# Nanobody substitutions against a chorismate mutase

A tryptophan on a helix, with several arginines nearby, marked the site on the target, a chorismate mutase from Gemmatimonadota. All structures and binding effects below were computed, not measured.

Target sequence: MPEEEGEGAGDARRRLDDLRERIETLDDELIRLMGARREAVLEVGRLKRDLGLPVMDPAREARVVRRAAERARSQGVDEEMTRDVIWRIIASARETQEGERGWGPPDYPSRDTGSEDG

Starting nanobody: QVQLQESGGGLVQAGSSLRLACAATGSIFRIEPMGWYRQAPGKQRGMVAIISRGGNTYYADSVKGRFTISRDNAKNTVYLQMNSLKPEDTATYYCHAVVGSPDPSSPDVTEYWGQGTQVTVSS

Predicted structure:
């Protein structure tokens, strides 16, 4: 332990380290949830193809974003940041689903999973 | 009710540029994404570019690097700058907007489409 005058600083350091660990755990959960969401969205796309429905549905995507913004507001999370994040997550799933799949802009996957680690 | 009015189409030579504009008018509370789609004869309508209200952009691979979408939220207008035009860009270009309900707690939206503007690129 650093010394007496440092005890308050040592306690603050431990608290800081604990909070950083908690943030990392929360970030891991965010990533896990993003993955689970992606799996569900890909299954929706497969079902839409089987049913002959258009895979791209901007109106539904807008509804998802608006719902997320409302939930952010009720929880004290920044609405506009939430719209951007959710829209980005939605956009990342599109690249594998459309005949003009080339619309999957390069800003979707800033990094490919397989070939070259960027 | 919301109306979308496209402008800026025309007949140009390959390599030329055009700028499309689409103004949304009417009872508009909040426009979420806006975008451009195109349809050539005998083909399905396909996405060209989409821009979110926050400015995130998405492009078809076939236009990436040549086309730029932008929007002016104060004017409820979306633009498509089309550079280095090719004959395969020939199509009717449709504006699309998704308009949110005035109730901020409602997820409801309504889609609107423009009537289309013709872009023809000769070789």
């Amino acid at each position: 332990m650093p010394e007496e005058e440092g005890e308050g600083a040592g306690d603050a350091r431990r608290r800081l380290d604990d909070l950083r660990e908690r943030i990392e755990t929360l970030d891991d959960e965010l990533i896990r949830l993003m993955g689970a969401r992606r799996e569900a969205v890909l299954e929706v796309g497969r079902l839409k193809r089987d049913l002959g429905l258009p895979v791209m549905d901007p109106a539904r995507e807008a509804r998802v974003v608006r719902r997320a913004a409302e939930r952010a507001r009720s929880q004290g999370v920044d609405e506009e940041m939430t719209r951007d994040v959710i829209w980005r997550i939605i956009a990342s799933a599109r690249e594998t689903q459309e005949g003009e799949r080339g619309w999957g802009p390069p800003d979707y996957p800033s990094r490919d999973t397989g070939s070259e680690d960027g | 009710q919301v109306q979308l009015q496209e402008s800026g189409g025309g007949l140009v030579q390959a390599g030329s540029s055009l700028r499309l504009a689409c103004a949304a008018t009417g009872s508009i509370f909040r426009i979420e994404p806006m975008g451009w789609y195109r349809q050539a004869p005998g083909k399905q309508r396909g996405m060209v570019a989409i821009i979110s209200r926050g400015g995130n952009t998405y492009y078809a691979d076939s236009v990436k690097g040549r086309f730029t979408i932008s929007r002016d939220n104060a004017k409820n207008t979306v633009y498509l700058q089309m550079n280095s035009l090719k004959p395969e860009d020939t199509a009717t270009y449709y504006c699309h907007a998704v308009v949110g309900s005035p109730d901020p707690s409602s997820p409801d939206v309504t889609e609107y489409w423009g009537q289309g503007t013709q872009v023809t690129v000769s070789s």

Numbering ran sequentially along each chain, without an antibody scheme. Each design was made from and compared with the working design, the best one so far.

## 1. T57L, Y58L, P107V

With T57L and Y58L in CDR2 and P107V in CDR3, the nanobody's predicted grip neither tightened nor loosened. Neither this design nor the starting one could be placed reliably on the target, so the starting sequence stayed.

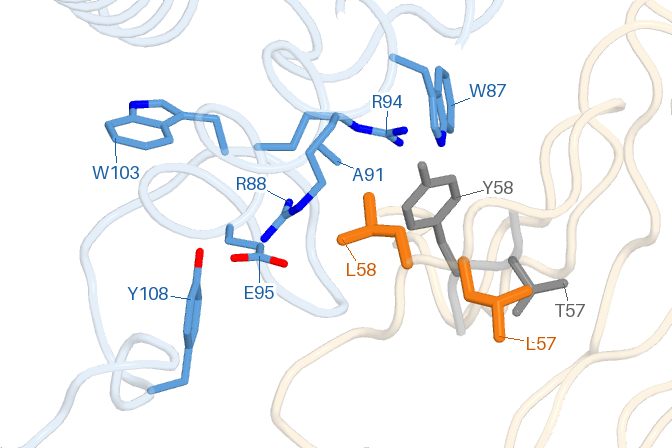
Binder Y58L and T57L (old side chains gray, new orange) with target W87, R88, A91 and R94 (blue). The close-ups each come from a single predicted structure, whose polar contacts are dashed; only those that persist from model to model count as bonds in the text.

## 2. S52N

Here S52N, in CDR2, kept predicted binding steady. Exchanging a hydroxyl for a larger amide left the binding mode unresolved, and serine remained.

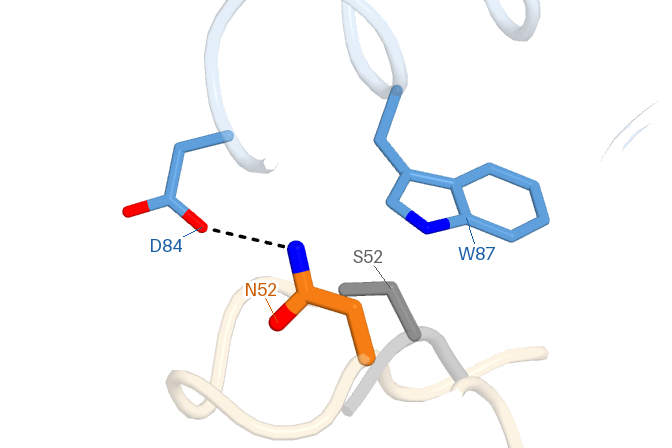
Binder S52N with target D84 and W87.

## 3. P107I, D108E

P107I and D108E in CDR3 left the modelled hold as it was. Removing the proline ring and lengthening the neighboring acid produced no dependable placement, and neither was kept.

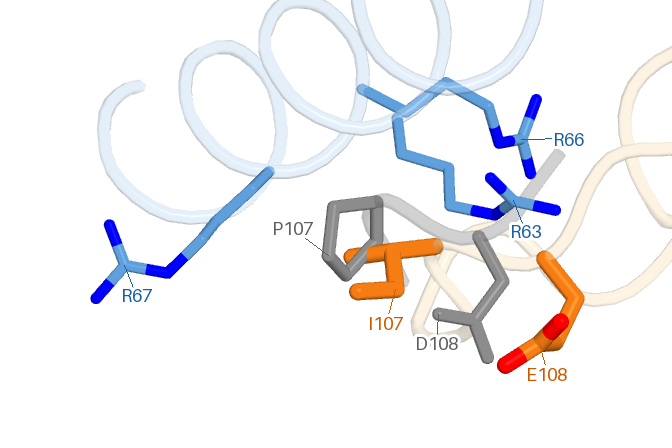
Binder P107I and D108E with target R63, R66 and R67.

## 4. V98M

Judged against the working design, the V98M variant's predicted hold was looser. A long, flexible side chain had replaced a compact one in CDR3, but there were no trustworthy contacts to explain the loss. Valine stayed.

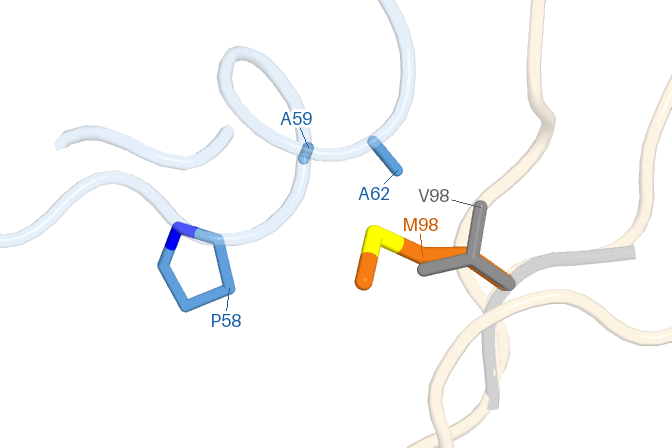
Binder V98M with target P58, A59 and A62, the old binder overlaid on the new pose.

## 5. R30Q, P107D

For R30Q in CDR1 with P107D in CDR3, predicted affinity stayed level. Making the nanobody more negative at these positions did not settle its placement, and the pair was dropped.

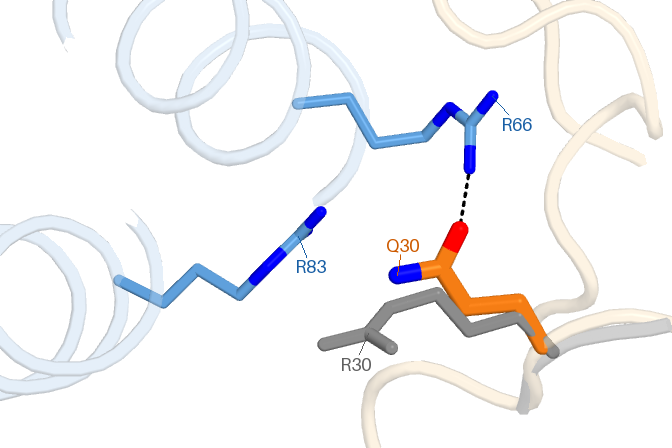
Binder R30Q with target R66 and R83, the old binder overlaid on the new pose.

## 6. D108L

When D108L was introduced into CDR3, the modelled complex was weaker. Losing an acid may have been costly against an arginine-rich site, although the geometry was too uncertain to confirm this. Aspartate stayed.

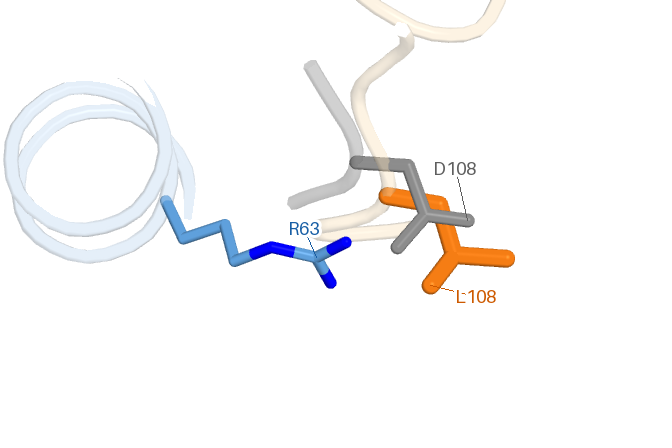
Binder D108L with target R63.

## 7. G100E

The G100E variant's predicted grip tightened greatly, and a credible pose emerged. Where CDR3 had lacked a side chain, glutamate now lay against target R66 and formed salt bridges with both R66 and R83. Linking the two arginines probably anchored the loop. This became the working design.

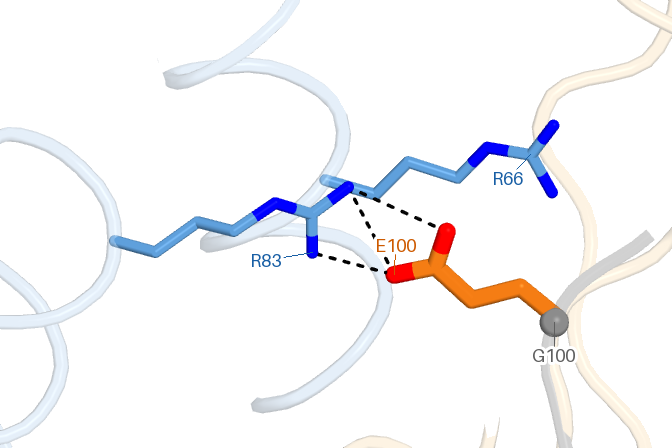
Binder G100E with target R66 and R83, the old binder overlaid on the new pose.

## 8. E32Q

Here E32Q, in CDR1, lowered predicted binding sharply. The glutamate had formed a salt bridge with target R83 while hydrogen bonding to and resting against target W87. With glutamine, the nanobody had no reliable placement. Because the two side chains are similar in size, the charge appeared to be what mattered, and E32 was retained.

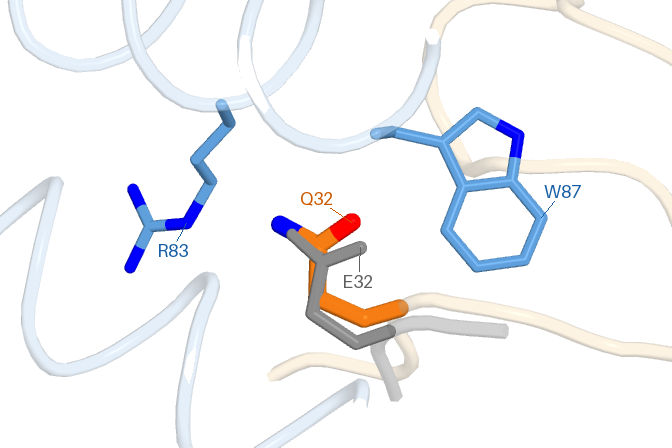
Binder E32Q with target R83 and W87.

## 9. D108N

D108N left the predicted hold about where it was. This CDR3 residue lost its salt bridge to target R63 but kept a backbone hydrogen bond to target R66, while binder N56 gained contact with target R88. The bridge seemed dispensable, or its loss was offset. The substitution was not adopted.

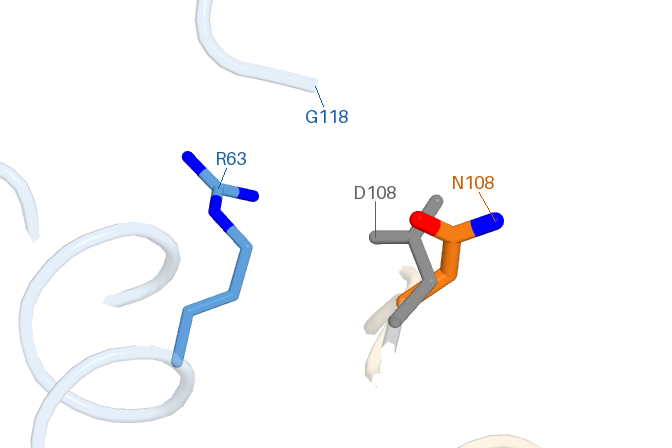
Binder D108N with target R63 and G118.

## 10. N56T, P107N

With N56T and P107N, the modelled hold was firmer than the working design's. In CDR2, threonine kept asparagine's contact with target W87 and added R88. In CDR3, position 107 moved from target R66 to R67. The pose shifted, with binder S106 gaining a backbone hydrogen bond to target R66 and binder V109 leaving target A62. Both substitutions were carried forward, their separate contributions unknown.

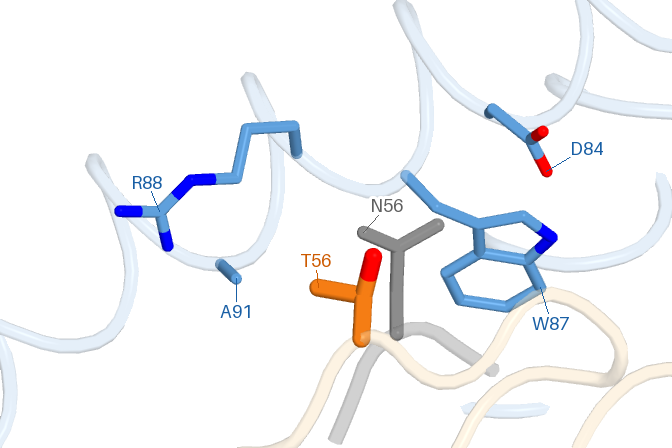
Binder N56T with target D84, W87, R88 and A91.

## 11. E100G

For the E100G reversion, predicted affinity fell steeply. The CDR3 salt bridges to target R66 and R83 disappeared, and the pose became uncertain again. The newer substitutions evidently could not stand in for the glutamate, which stayed.

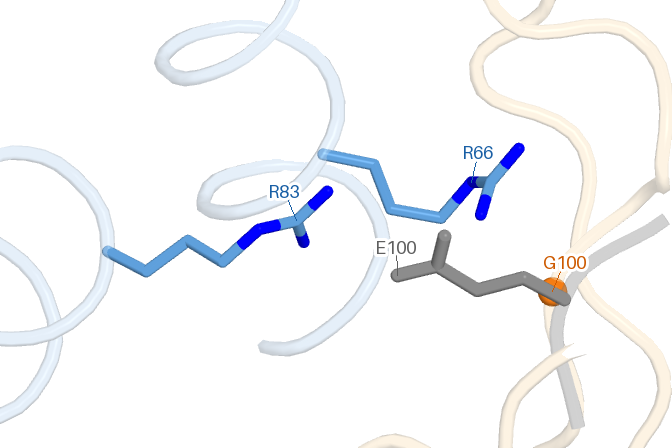
Binder E100G with target R66 and R83.

## 12. P33W, T56W, Y58D

When P33W entered CDR1 and T56W and Y58D entered CDR2, the computed complex was far weaker. In a shifted pose, binder W33 kept target W87 but lost A62, while binder W56 still met target W87 and R88. Binder Y58 had hydrogen bonded to target E61 and rested on A91 and R94, whereas aspartate only grazed R94. Added bulk, lost packing or both could have been responsible. All three were discarded.

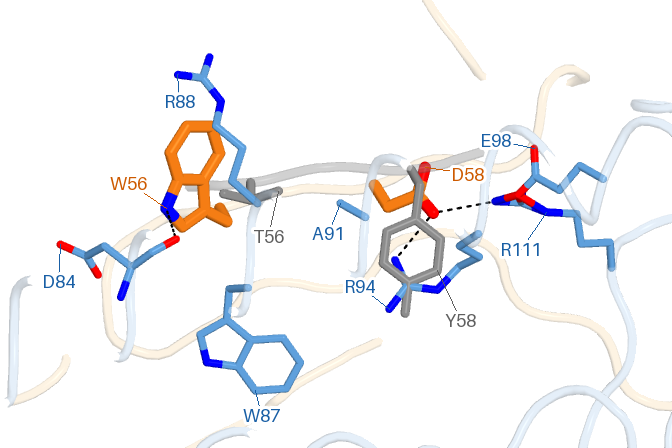
Binder Y58D and T56W with target W87, R88, A91 and R94.

## 13. D108L, Y112F

With D108L and Y112F in CDR3, the predicted grip neither tightened nor loosened. Leucine preserved the backbone hydrogen bond to target R66, and position 112 made no lasting contact in either form. Binder Y58 lost its bond to target E61, and binder N107 left target R67. D108L alone had hurt in design 6, so its effect apparently depended on the surrounding sequence. The working design stood.

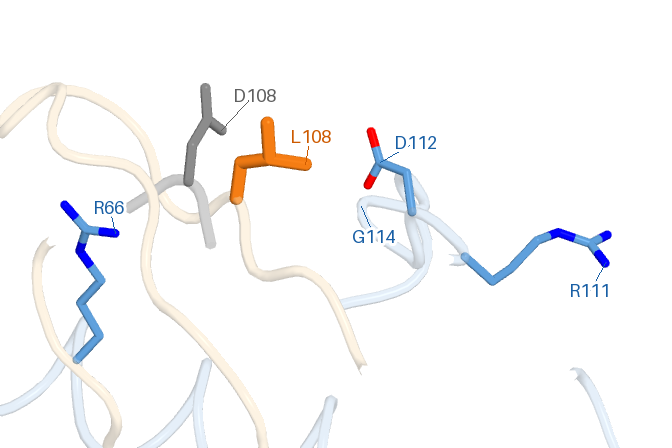
Binder D108L with target R66, R111, D112 and G114.

## 14. S106Y

Here S106Y, in CDR3, kept computed binding steady. Serine had made a backbone hydrogen bond to target R66, but tyrosine found no stable partner. As the pose shifted, binder D103 also lost its backbone bond to R66, and binder N107 left target R67. The contacts did not explain why this cost so little. Serine stayed.

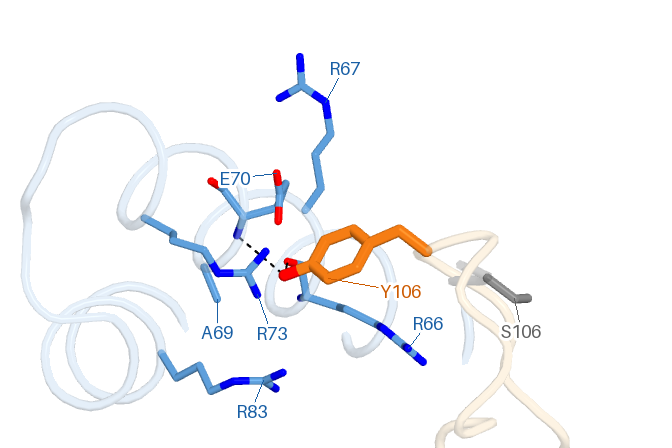
Binder S106Y with target R66, R67, E70 and R73.

## 15. P33F, N107W

P33F in CDR1 and N107W in CDR3 left the predicted hold much looser. Proline had sat against target A62 and W87, and asparagine against target R67, but the variant had no dependable pose and was dropped. As in design 12, an aromatic at binder position 33 may have crowded the site, though neither design isolated it.

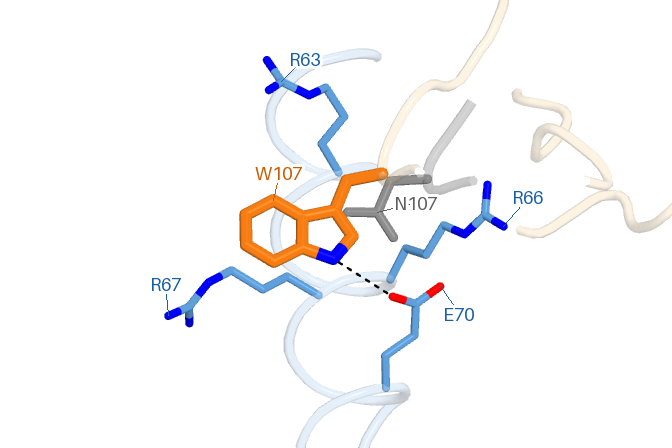
Binder N107W with target R63, R66, R67 and E70.

## 16. P33V, T56I, Y58S

Judged against the working design, the predicted hold with P33V, T56I and Y58S was firmer. In CDR1, valine kept target W87 and gave up A62, which binder V109 regained. In CDR2, isoleucine added target D84 to the W87 and R88 contacts. Serine lost tyrosine's contacts with target E61 and A91 but stayed against R94 and now hydrogen bonded to it. Modest branched side chains may have fitted well around the tryptophan, but credit could not be divided. All three were carried forward.

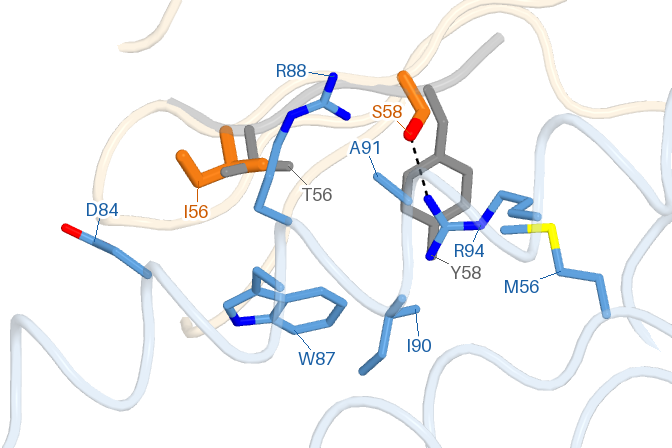
Binder Y58S and T56I with target D84, W87, R88 and R94.

## 17. I50V, S58A, E100L

For I50V and S58A in CDR2 with E100L in CDR3, expected affinity fell sharply. The shorter valine kept target R94 but lost M56. Alanine gave up the hydrogen bond to target R94 and only brushed A91 and E95. Leucine still lay against target R66 but could form neither salt bridge, and in the shifted pose binder E32 lost its bridge to target R83. Design 11 suggested that the missing charge was a major cause, though the other changes may have contributed. None was kept.

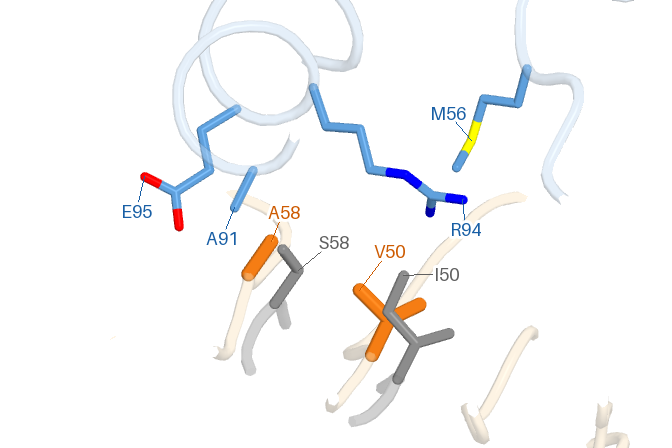
Binder S58A and I50V with target M56, A91, R94 and E95.

## What the predictions favored

Design 16 was the best overall, differing from the start by P33V, N56I, Y58S, G100E and P107N. Its predicted binding was far stronger than the starting nanobody's, with moderate confidence in the interface.

Final sequence: QVQLQESGGGLVQAGSSLRLACAATGSIFRIEVMGWYRQAPGKQRGMVAIISRGGITSYADSVKGRFTISRDNAKNTVYLQMNSLKPEDTATYYCHAVVESPDPSSNDVTEYWGQGTQVTVSS

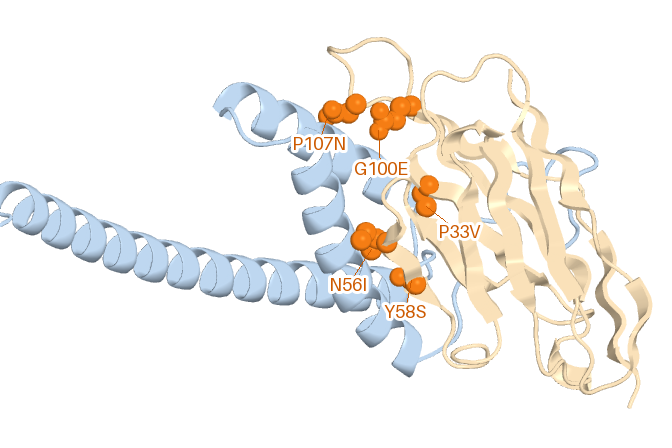
The final complex, with the target pale blue, the binder pale orange and side chains that differ from the start as orange spheres.

Above all, the predictions favored glutamates at binder positions 32 and 100, both paired with target R83 and the latter also with R66. Placement seemed to matter more than net charge, since the acid at binder position 108 was replaceable once E100 was present.

Around target W87, the favored combination put medium, branched hydrophobic residues at binder positions 33 and 56, with a small hydrogen-bonding residue at 58 facing target R94. Binder I50 and framework Y37 and M47 covered target M56, while binder V98 and V109 met the patch formed by target P58, A59 and A62. CDR3 also held target R66 through backbone hydrogen bonds, and tolerated side-chain changes at positions 106 and 108.

The clearest thing to avoid was removing the charge at binder position 32 or 100. On weaker evidence, drawn from combined substitutions, the predictions also disfavored large aromatics beside target W87, particularly at binder position 33, and trimming the side chains that reached target M56 and R94.